Antibody Fv design against the acyl carrier protein of Bradyrhizobium sp.

Target sequence: MSVAPERKVARMTSAEARQKVLRALDVAINVFNNPKLSGTLHDPAVDVTFAELELDSLAAVECCMALEDDVGIDIDPADLAIHDSINKLAEHILRRATAA

Starting Fv: VH: EVKLHQSGAELVNPGASVKISCKAPGYTRTKNLMEWVKQRPGHGLEWIGEIDLNNGKTNYNEKFKDKATFTADTSSNTAYMQLSSLTSDDSAVYYCAKQRGFYWGQGTTVTVSS VL: DIELTQSPSSMYASLGERVTITCKASQDIGKRLNWFQQKPGKSPKTLIYHSSYLIDGVPSRFSGSGSGQDYSLIISSLEFEDMGIYYCLQKRSLPYTFGGGTKLELK

The site combines an acidic helical face, running from target S57 to D69, with nearby loops around target N30 and E54. On the helix, hydrophobic L58, V61 and M65 lie among the carboxylates of E62, E68 and D69. All structures and binding outcomes here are computational estimates, and none has been measured. Numbering is sequential along each chain. Antibody residues and substitutions are marked VH or VL, and unmarked residues belong to the target.

In the starting model, VL Y49, VL H50 and VL Y53 cover V61 and its neighbors, while VL R32 and VL R92 pair with the acidic end of the helix. VH R100 rests on E62, VH F102 rests on L58, and VH R29 reaches E54. Each design is built on and compared with the reference, the best sequence so far, which at first is the starting Fv.

Design 1. VH R29L/K31W with VL Y49N/Y53T is predicted to destabilize the complex. The model cannot place this variant reliably, so only the old contacts can be read. VL Y49, a framework residue, lies across L58, V61, E62 and M65, and VL Y53 covers V61 and P77. Small polar side chains probably cannot cover that surface as the rings do. In CDR-H1, leucine cannot keep the VH R29 salt bridge to E54, and tryptophan adds bulk where VH K31 only grazes V27.

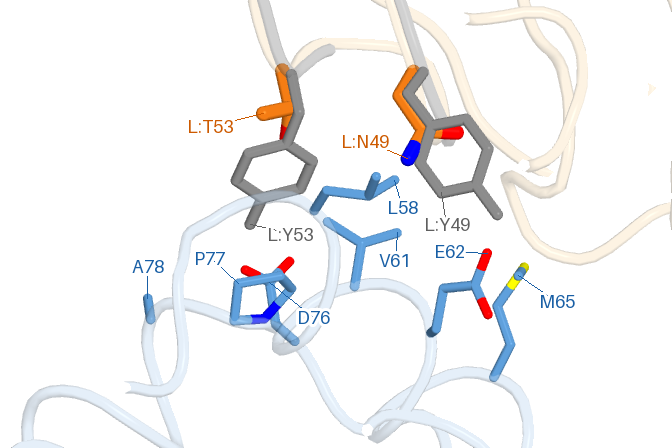
VL Y49N/Y53T overlaid on the reference pose near target L58, V61, E62, M65 and P77, with old side chains gray, new ones orange and target residues blue. Here and below, any dashes link polar atoms that lie close in one sampled model; a bond that most other predictions lack is treated as absent in the text.

Design 2. With VH R29Y/Q99K and VL G30S/D56Q, the complex is predicted to be less stable, and no dependable pose emerges. VH R29 has the only substantial contacts of the four, a salt bridge to E54 and a hydrogen bond to the L53 backbone. VH Q99 brushes L58, VL D56 brushes S57, and VL G30 has no lasting contact. The old contacts do not establish which substitution is responsible.

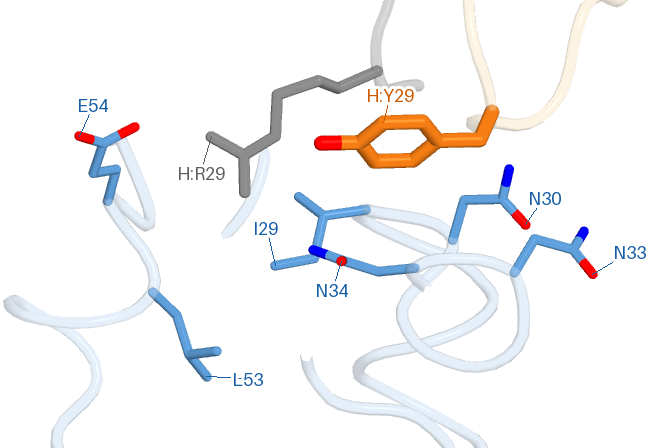
VH R29Y overlaid on the reference pose near target I29, L53 and E54.

Design 3. Combining VH R29S/Q99R with VL R32K/Y49R is predicted to destabilize the complex, leaving its geometry uncertain. In the reference, VL R32 pairs with E68 and D69, lies against M65 and hydrogen-bonds to its backbone. Lysine keeps the charge but lacks the broad guanidinium group that can serve several partners at once. Arginine at VL 49 also puts a charge over largely hydrophobic surface, and serine at VH 29 cannot form a salt bridge. Adding positive charge is evidently no guarantee against this acidic target.

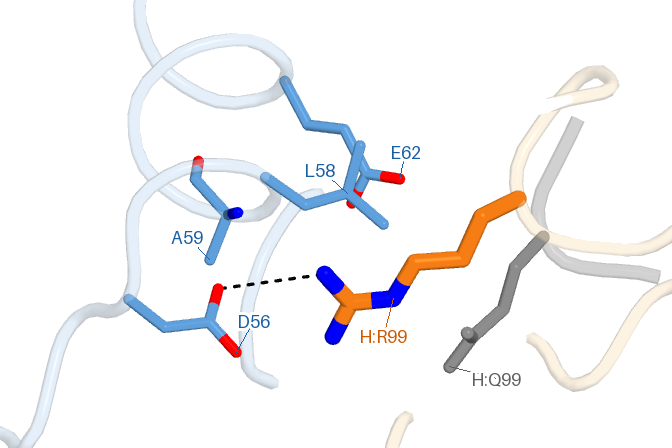
VH Q99R beside target D56, L58, A59 and E62.

Design 4. VH D52N with VL R32K/I55V/K91E gives a predicted destabilization, again without a trustworthy pose. Only VL R32 has steady target contacts among these positions, which makes its replacement a natural suspect. However, VL K91E reverses a charge in a chain that faces E68 and D69, so electrostatic repulsion could also contribute.

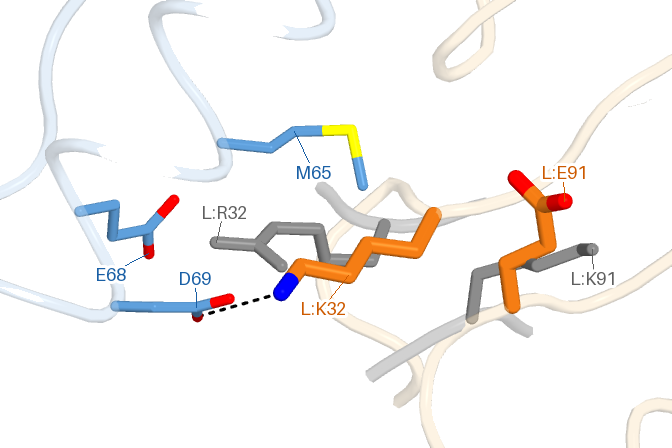
VL R32K/K91E with target M65, E68 and D69.

Design 5. The substitutions VH R100Y and VL R32L/H50V are predicted to destabilize the complex. No pose can be assigned with confidence. VH R100 lies against E62 and VL R32 pairs with E68 and D69, so the design removes positive charge from both the middle and the end of the acidic face. Valine also offers less surface than the VL H50 ring that covers V61 and M65. Any of these losses could account for the result.

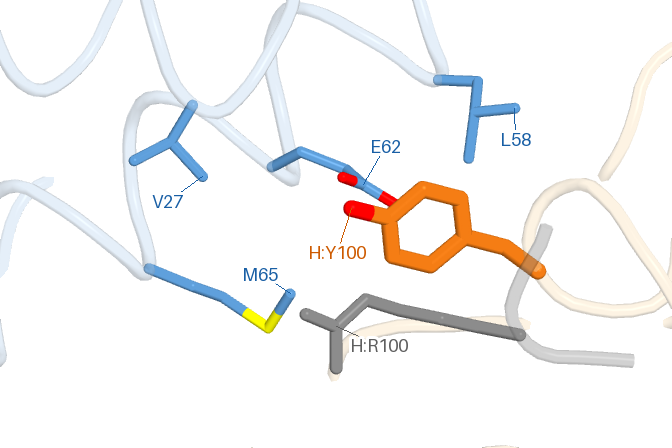
VH R100Y overlaid on the reference pose near target V27, L58, E62 and M65.

Design 6. VH K31N/G101A with VL I55V is predicted to stabilize the complex. Where VH K31 only grazes V27, VH N31 sits against it and hydrogen-bonds to both its backbone and E62. A short amide, able to donate and accept hydrogen bonds, appears to suit this junction of two target helices. VH A101 and VL V55 make no steady target contact, and VL Y49 stops packing against E62. VH K31N is the most visible explanation, although it is not tested alone. All three substitutions enter the reference.

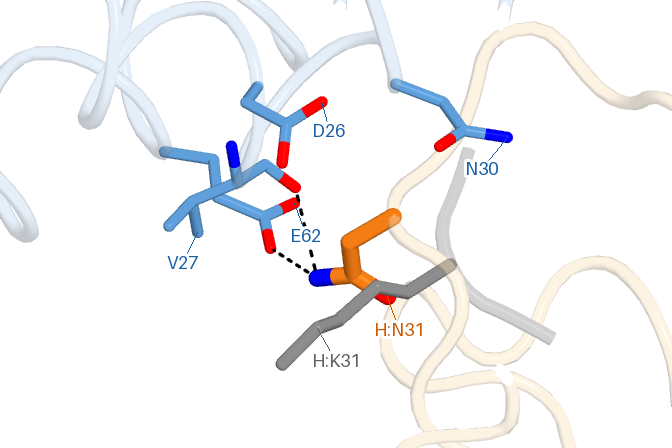
VH K31N beside target D26, V27, N30 and E62.

Design 7. For VH T30F/N31F with VL R32K, the prediction is a large destabilization, with no reliable placement on the target. Phenylalanine cannot make the side-chain hydrogen bonds available to VH N31. A second ring at VH 30, where threonine only skims A28, I29 and N30, may crowd the loop. The arginine linking VL 32 to E68 and D69 is replaced too, so both ends of the interface change at once.

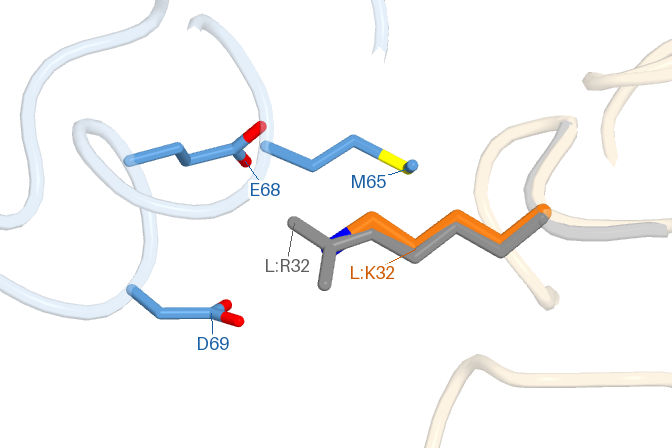
VL R32K overlaid on the reference pose near target M65, E68 and D69.

Design 8. VH T30V/N31F with VL R92N is predicted to destabilize the complex strongly, and the pose is unresolved. Here VL R32 is intact, valine is close to threonine in size, and VL R92 has only a marginal contact with E68 to lose. That leaves VH N31F, shared with design 7, as the likeliest cause. A bulky ring probably fits poorly where asparagine meets V27 and E62.

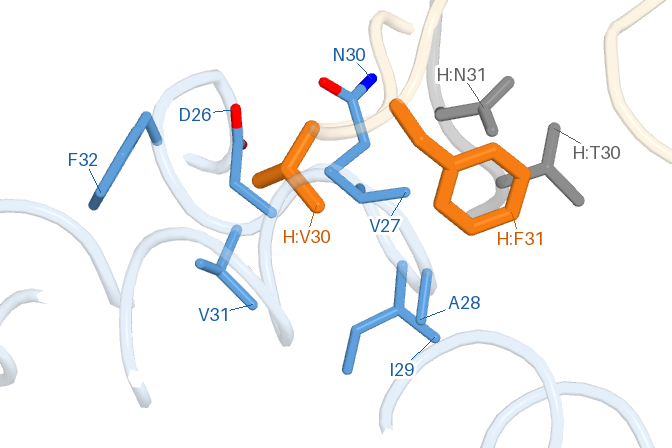
VH T30V/N31F overlaid on the reference pose near target V27, A28, I29 and N30.

Design 9. Introducing VH T28Q/T30N and VL R92W is predicted to destabilize the complex. All three positions are peripheral before and after. VH Q28 still brushes N30, VH N30 brushes A28 but no longer I29 or N30, and VL W92 remains at the edge of E68. Losing a positive charge near E68 may matter, but these small contact changes do not explain the outcome.

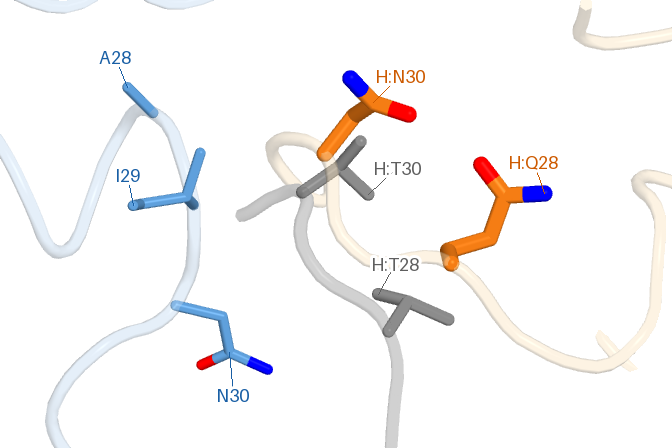
VH T28Q/T30N beside target A28, I29 and N30.

Design 10. VH T30F/N31R with VL R32K/R92S is predicted to leave the complex much less stable, with no credible pose. Arginine at VH 31 could in principle pair with E62, but it is far longer than the asparagine that fits against V27. Together with the lysine, tryptophan and phenylalanine tried there, this suggests limited room. The design also repeats VH T30F and VL R32K from design 7, so VH 31 cannot take all the blame.

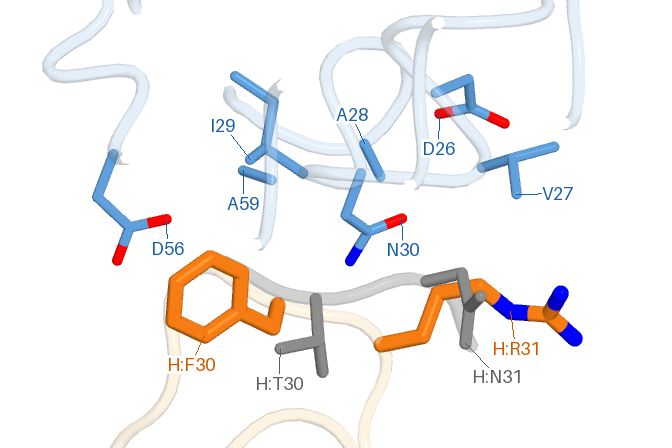
VH T30F/N31R overlaid on the reference pose near target V27, A28, I29, N30 and A59.

Design 11. VH R29L/F102Y with VL Y53F/K91N is predicted to stabilize the complex strongly. VH 29 gives up its salt bridge to E54 and its hydrogen bonds to the L53 and E54 backbone, and the leucine packs against I29 instead. Nearby, VH Y27 gains a hydrogen bond to the I29 backbone, and VH N32 packs against and hydrogen-bonds to N30. Trading an ion pair for hydrophobic contact may let CDR-H1 settle more closely on this target loop. VH Y102 stays on L58, VL F53 covers V61 and P77 in place of L58 and V61, and VL N91 has no steady contact. VH R100 no longer packs on E62 but holds it in a salt bridge. VH R29L also occurs in design 1, so any benefit depends on its context. All four substitutions enter the reference.

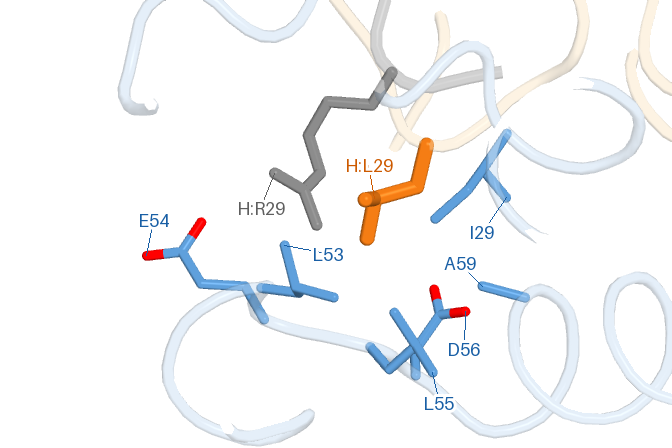
VH R29L beside target I29, L53, E54 and L55.

Design 12. With VH L29P/R100Y/Y102F and VL R92S, a large destabilization is predicted. VH Y100 touches E62 but cannot replace the arginine's salt bridge, and the contact with M65 disappears. VH Q99 moves from E62 to L58, and VH Y103 leaves L58. VH P29 keeps I29 and adds E54, VH F102 stays on L58, and VL 92 makes no steady contact either way. The lost ion pair is a plausible cause, perhaps compounded by proline restricting the CDR-H1 backbone.

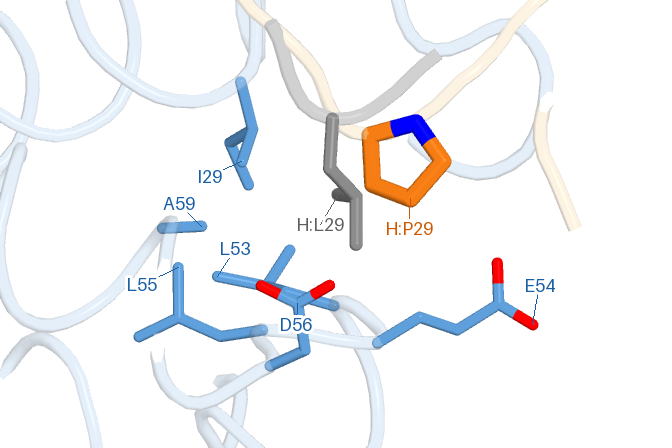
VH L29P beside target I29, L53, E54 and L55.

Design 13. VH Y27K/L29N/R100T is predicted to destabilize the complex. In the reference, VH Y27 spreads over N30, N33, N34 and P35, whereas lysine only skims N30 and N33. VH T100 loses both E62 and M65, and VH Q99 loses its hydrogen bond to the A28 backbone. There are gains as well: VH N29 keeps I29 and hydrogen-bonds to the L53 and E54 backbone, VH N31 bonds to E62, and VH Q99 packs on L58. These apparently do not make up for the missing ring and salt bridge.

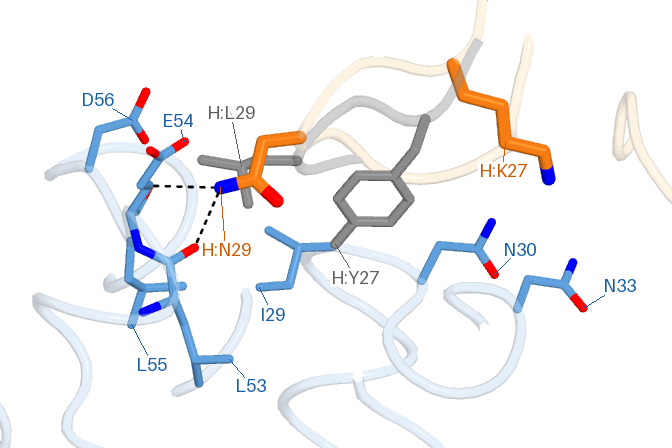
VH Y27K/L29N beside target I29, N30, N33, L53 and E54.

Design 14. The set VH Y27D/N32D/Y103G is predicted to destabilize the complex severely. None of the new residues holds a steady contact, so VH 27 and VH 32 release the N30 loop and VH 103 releases L58. The pose shifts, taking VH L29 off I29 and VH Q99 off A28 and E62, while VH R100 gains packing on E62 and VL H50 on P77. Removing two rings and adding two carboxylates against an acidic target probably costs both fit and electrostatic complementarity.

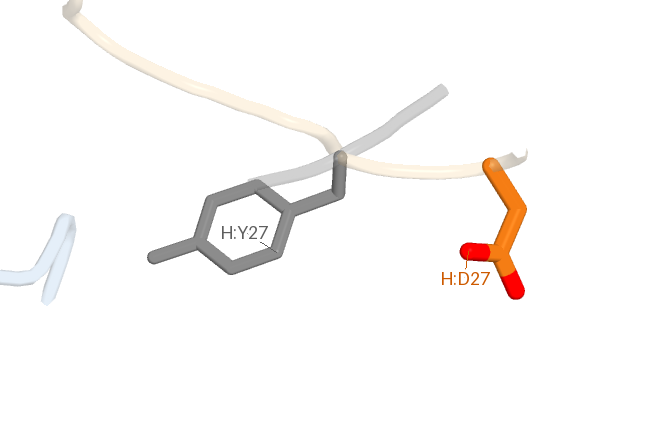
VH Y27D with the reference Fv overlaid on the new pose, where no target residue is near enough to be drawn.

Design 15. VH L29W/N32K/N54D lowers the predicted stability of the complex. VH W29 packs on N34 instead of I29, and VH K32 exchanges its contacts with N30 for a salt bridge to D26. VH D54 only grazes N30 and N33, and VH Q99 gains L58. Although unchanged, VH Y27 loses its hydrogen bond to I29 and its packing on N30 and N34. The larger neighbors seem to displace the tyrosine, and the new ion pair does not compensate.

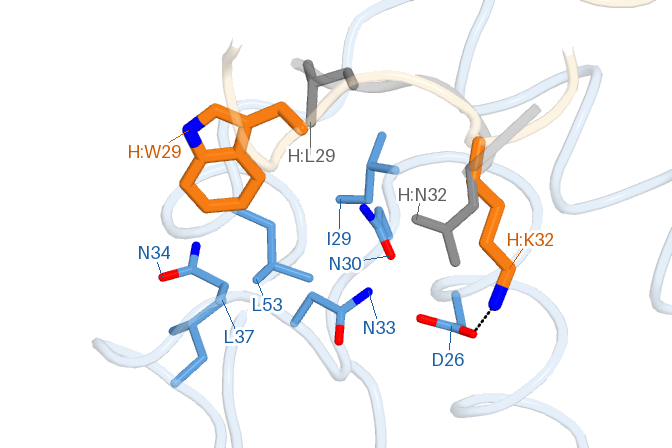
VH L29W/N32K beside target D26, I29, N30, N33 and N34.

Design 16. VH Y27H/N54S with VL H50L is predicted to destabilize the complex markedly, and the model settles on no clear pose. Histidine is aromatic but shorter than tyrosine, so it may not both cover N30 to P35 and reach the I29 backbone. Leucine replaces the flat VL H50 ring on V61 and M65 with a branched side chain, as valine does in design 5. VH N54 only brushes N33, making it the least likely contributor.

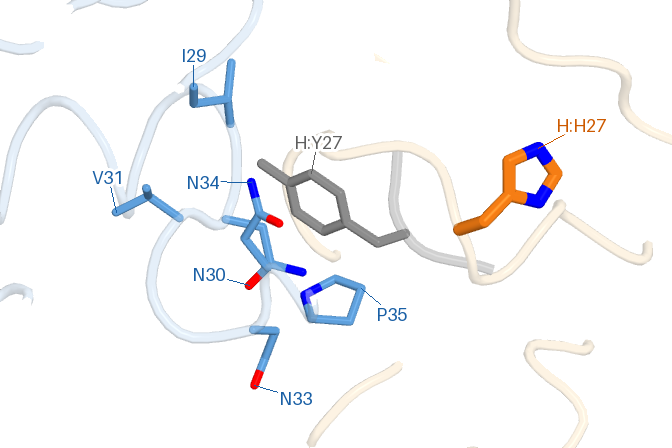
VH Y27H overlaid on the reference pose near target I29, N30, N33, N34 and P35.

Design 17. For VH N31V/Q99R/R100H with VL Y49R, the predicted destabilization is large and the pose is uncertain. VH N31 and VH Q99 both hydrogen-bond to the A28 backbone in the reference. VH N31 does so through its own backbone, so valine could matter indirectly by altering the loop's shape. Mostly neutral histidine is a poor stand-in for VH R100 at E62. VL Y49R removes a ring that covers S57, L58 and V61 and hydrogen-bonds to the L58 backbone. The separate effects cannot be resolved.

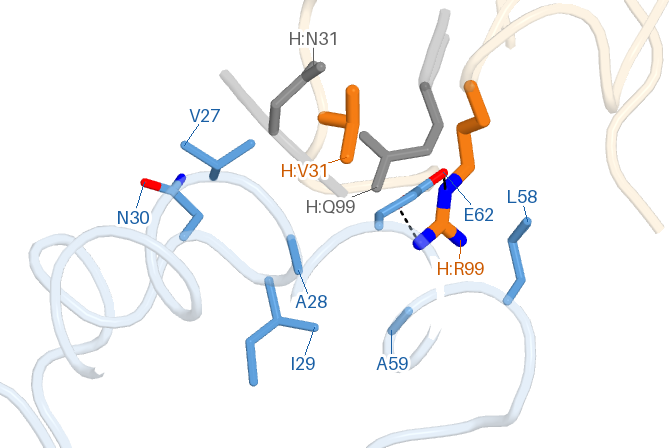
VH N31V/Q99R beside target V27, A28, I29, L58 and E62.

The best design overall is design 11, which carries VH R29L/K31N/G101A/F102Y and VL Y53F/I55V/K91N. Its interface is modelled with confidence, and its complex is predicted to be much more stable than the starting one.

Final Fv: VH: EVKLHQSGAELVNPGASVKISCKAPGYTLTNNLMEWVKQRPGHGLEWIGEIDLNNGKTNYNEKFKDKATFTADTSSNTAYMQLSSLTSDDSAVYYCAKQRAYYWGQGTTVTVSS VL: DIELTQSPSSMYASLGERVTITCKASQDIGKRLNWFQQKPGKSPKTLIYHSSFLVDGVPSRFSGSGSGQDYSLIISSLEFEDMGIYYCLQNRSLPYTFGGGTKLELK

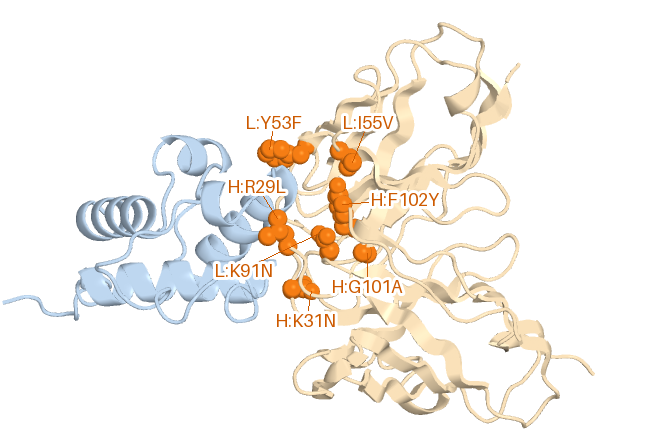
The final complex, with the target pale blue, the Fv pale orange and the side chains that differ from the start shown as orange spheres.

The predictions favor a binder that grips both the helical face and the stretch from A28 to P35, although no substitution is tested alone. That stretch is best served by tyrosine at VH 27, leucine at VH 29 against I29, and neutral amides at VH 31, VH 32 and VH 99, around A28 and N30. The hydrophobic patch of L58, V61, M65 and P77 favors rings, supplied by VH Y102, VH Y103, VL Y49, VL H50 and VL F53. The acidic residues favor arginine at two particular places, VH 100 for E62 and VL 32 for D69, each also lying against M65. The salt bridge to E54 appears dispensable.

The predictions argue against replacing either arginine, even with lysine at VL 32, and against exchanging the interface rings for smaller or charged side chains. They also disfavor bulk at VH 31, added carboxylates facing the target, and new positive charges that come at the expense of a close fit.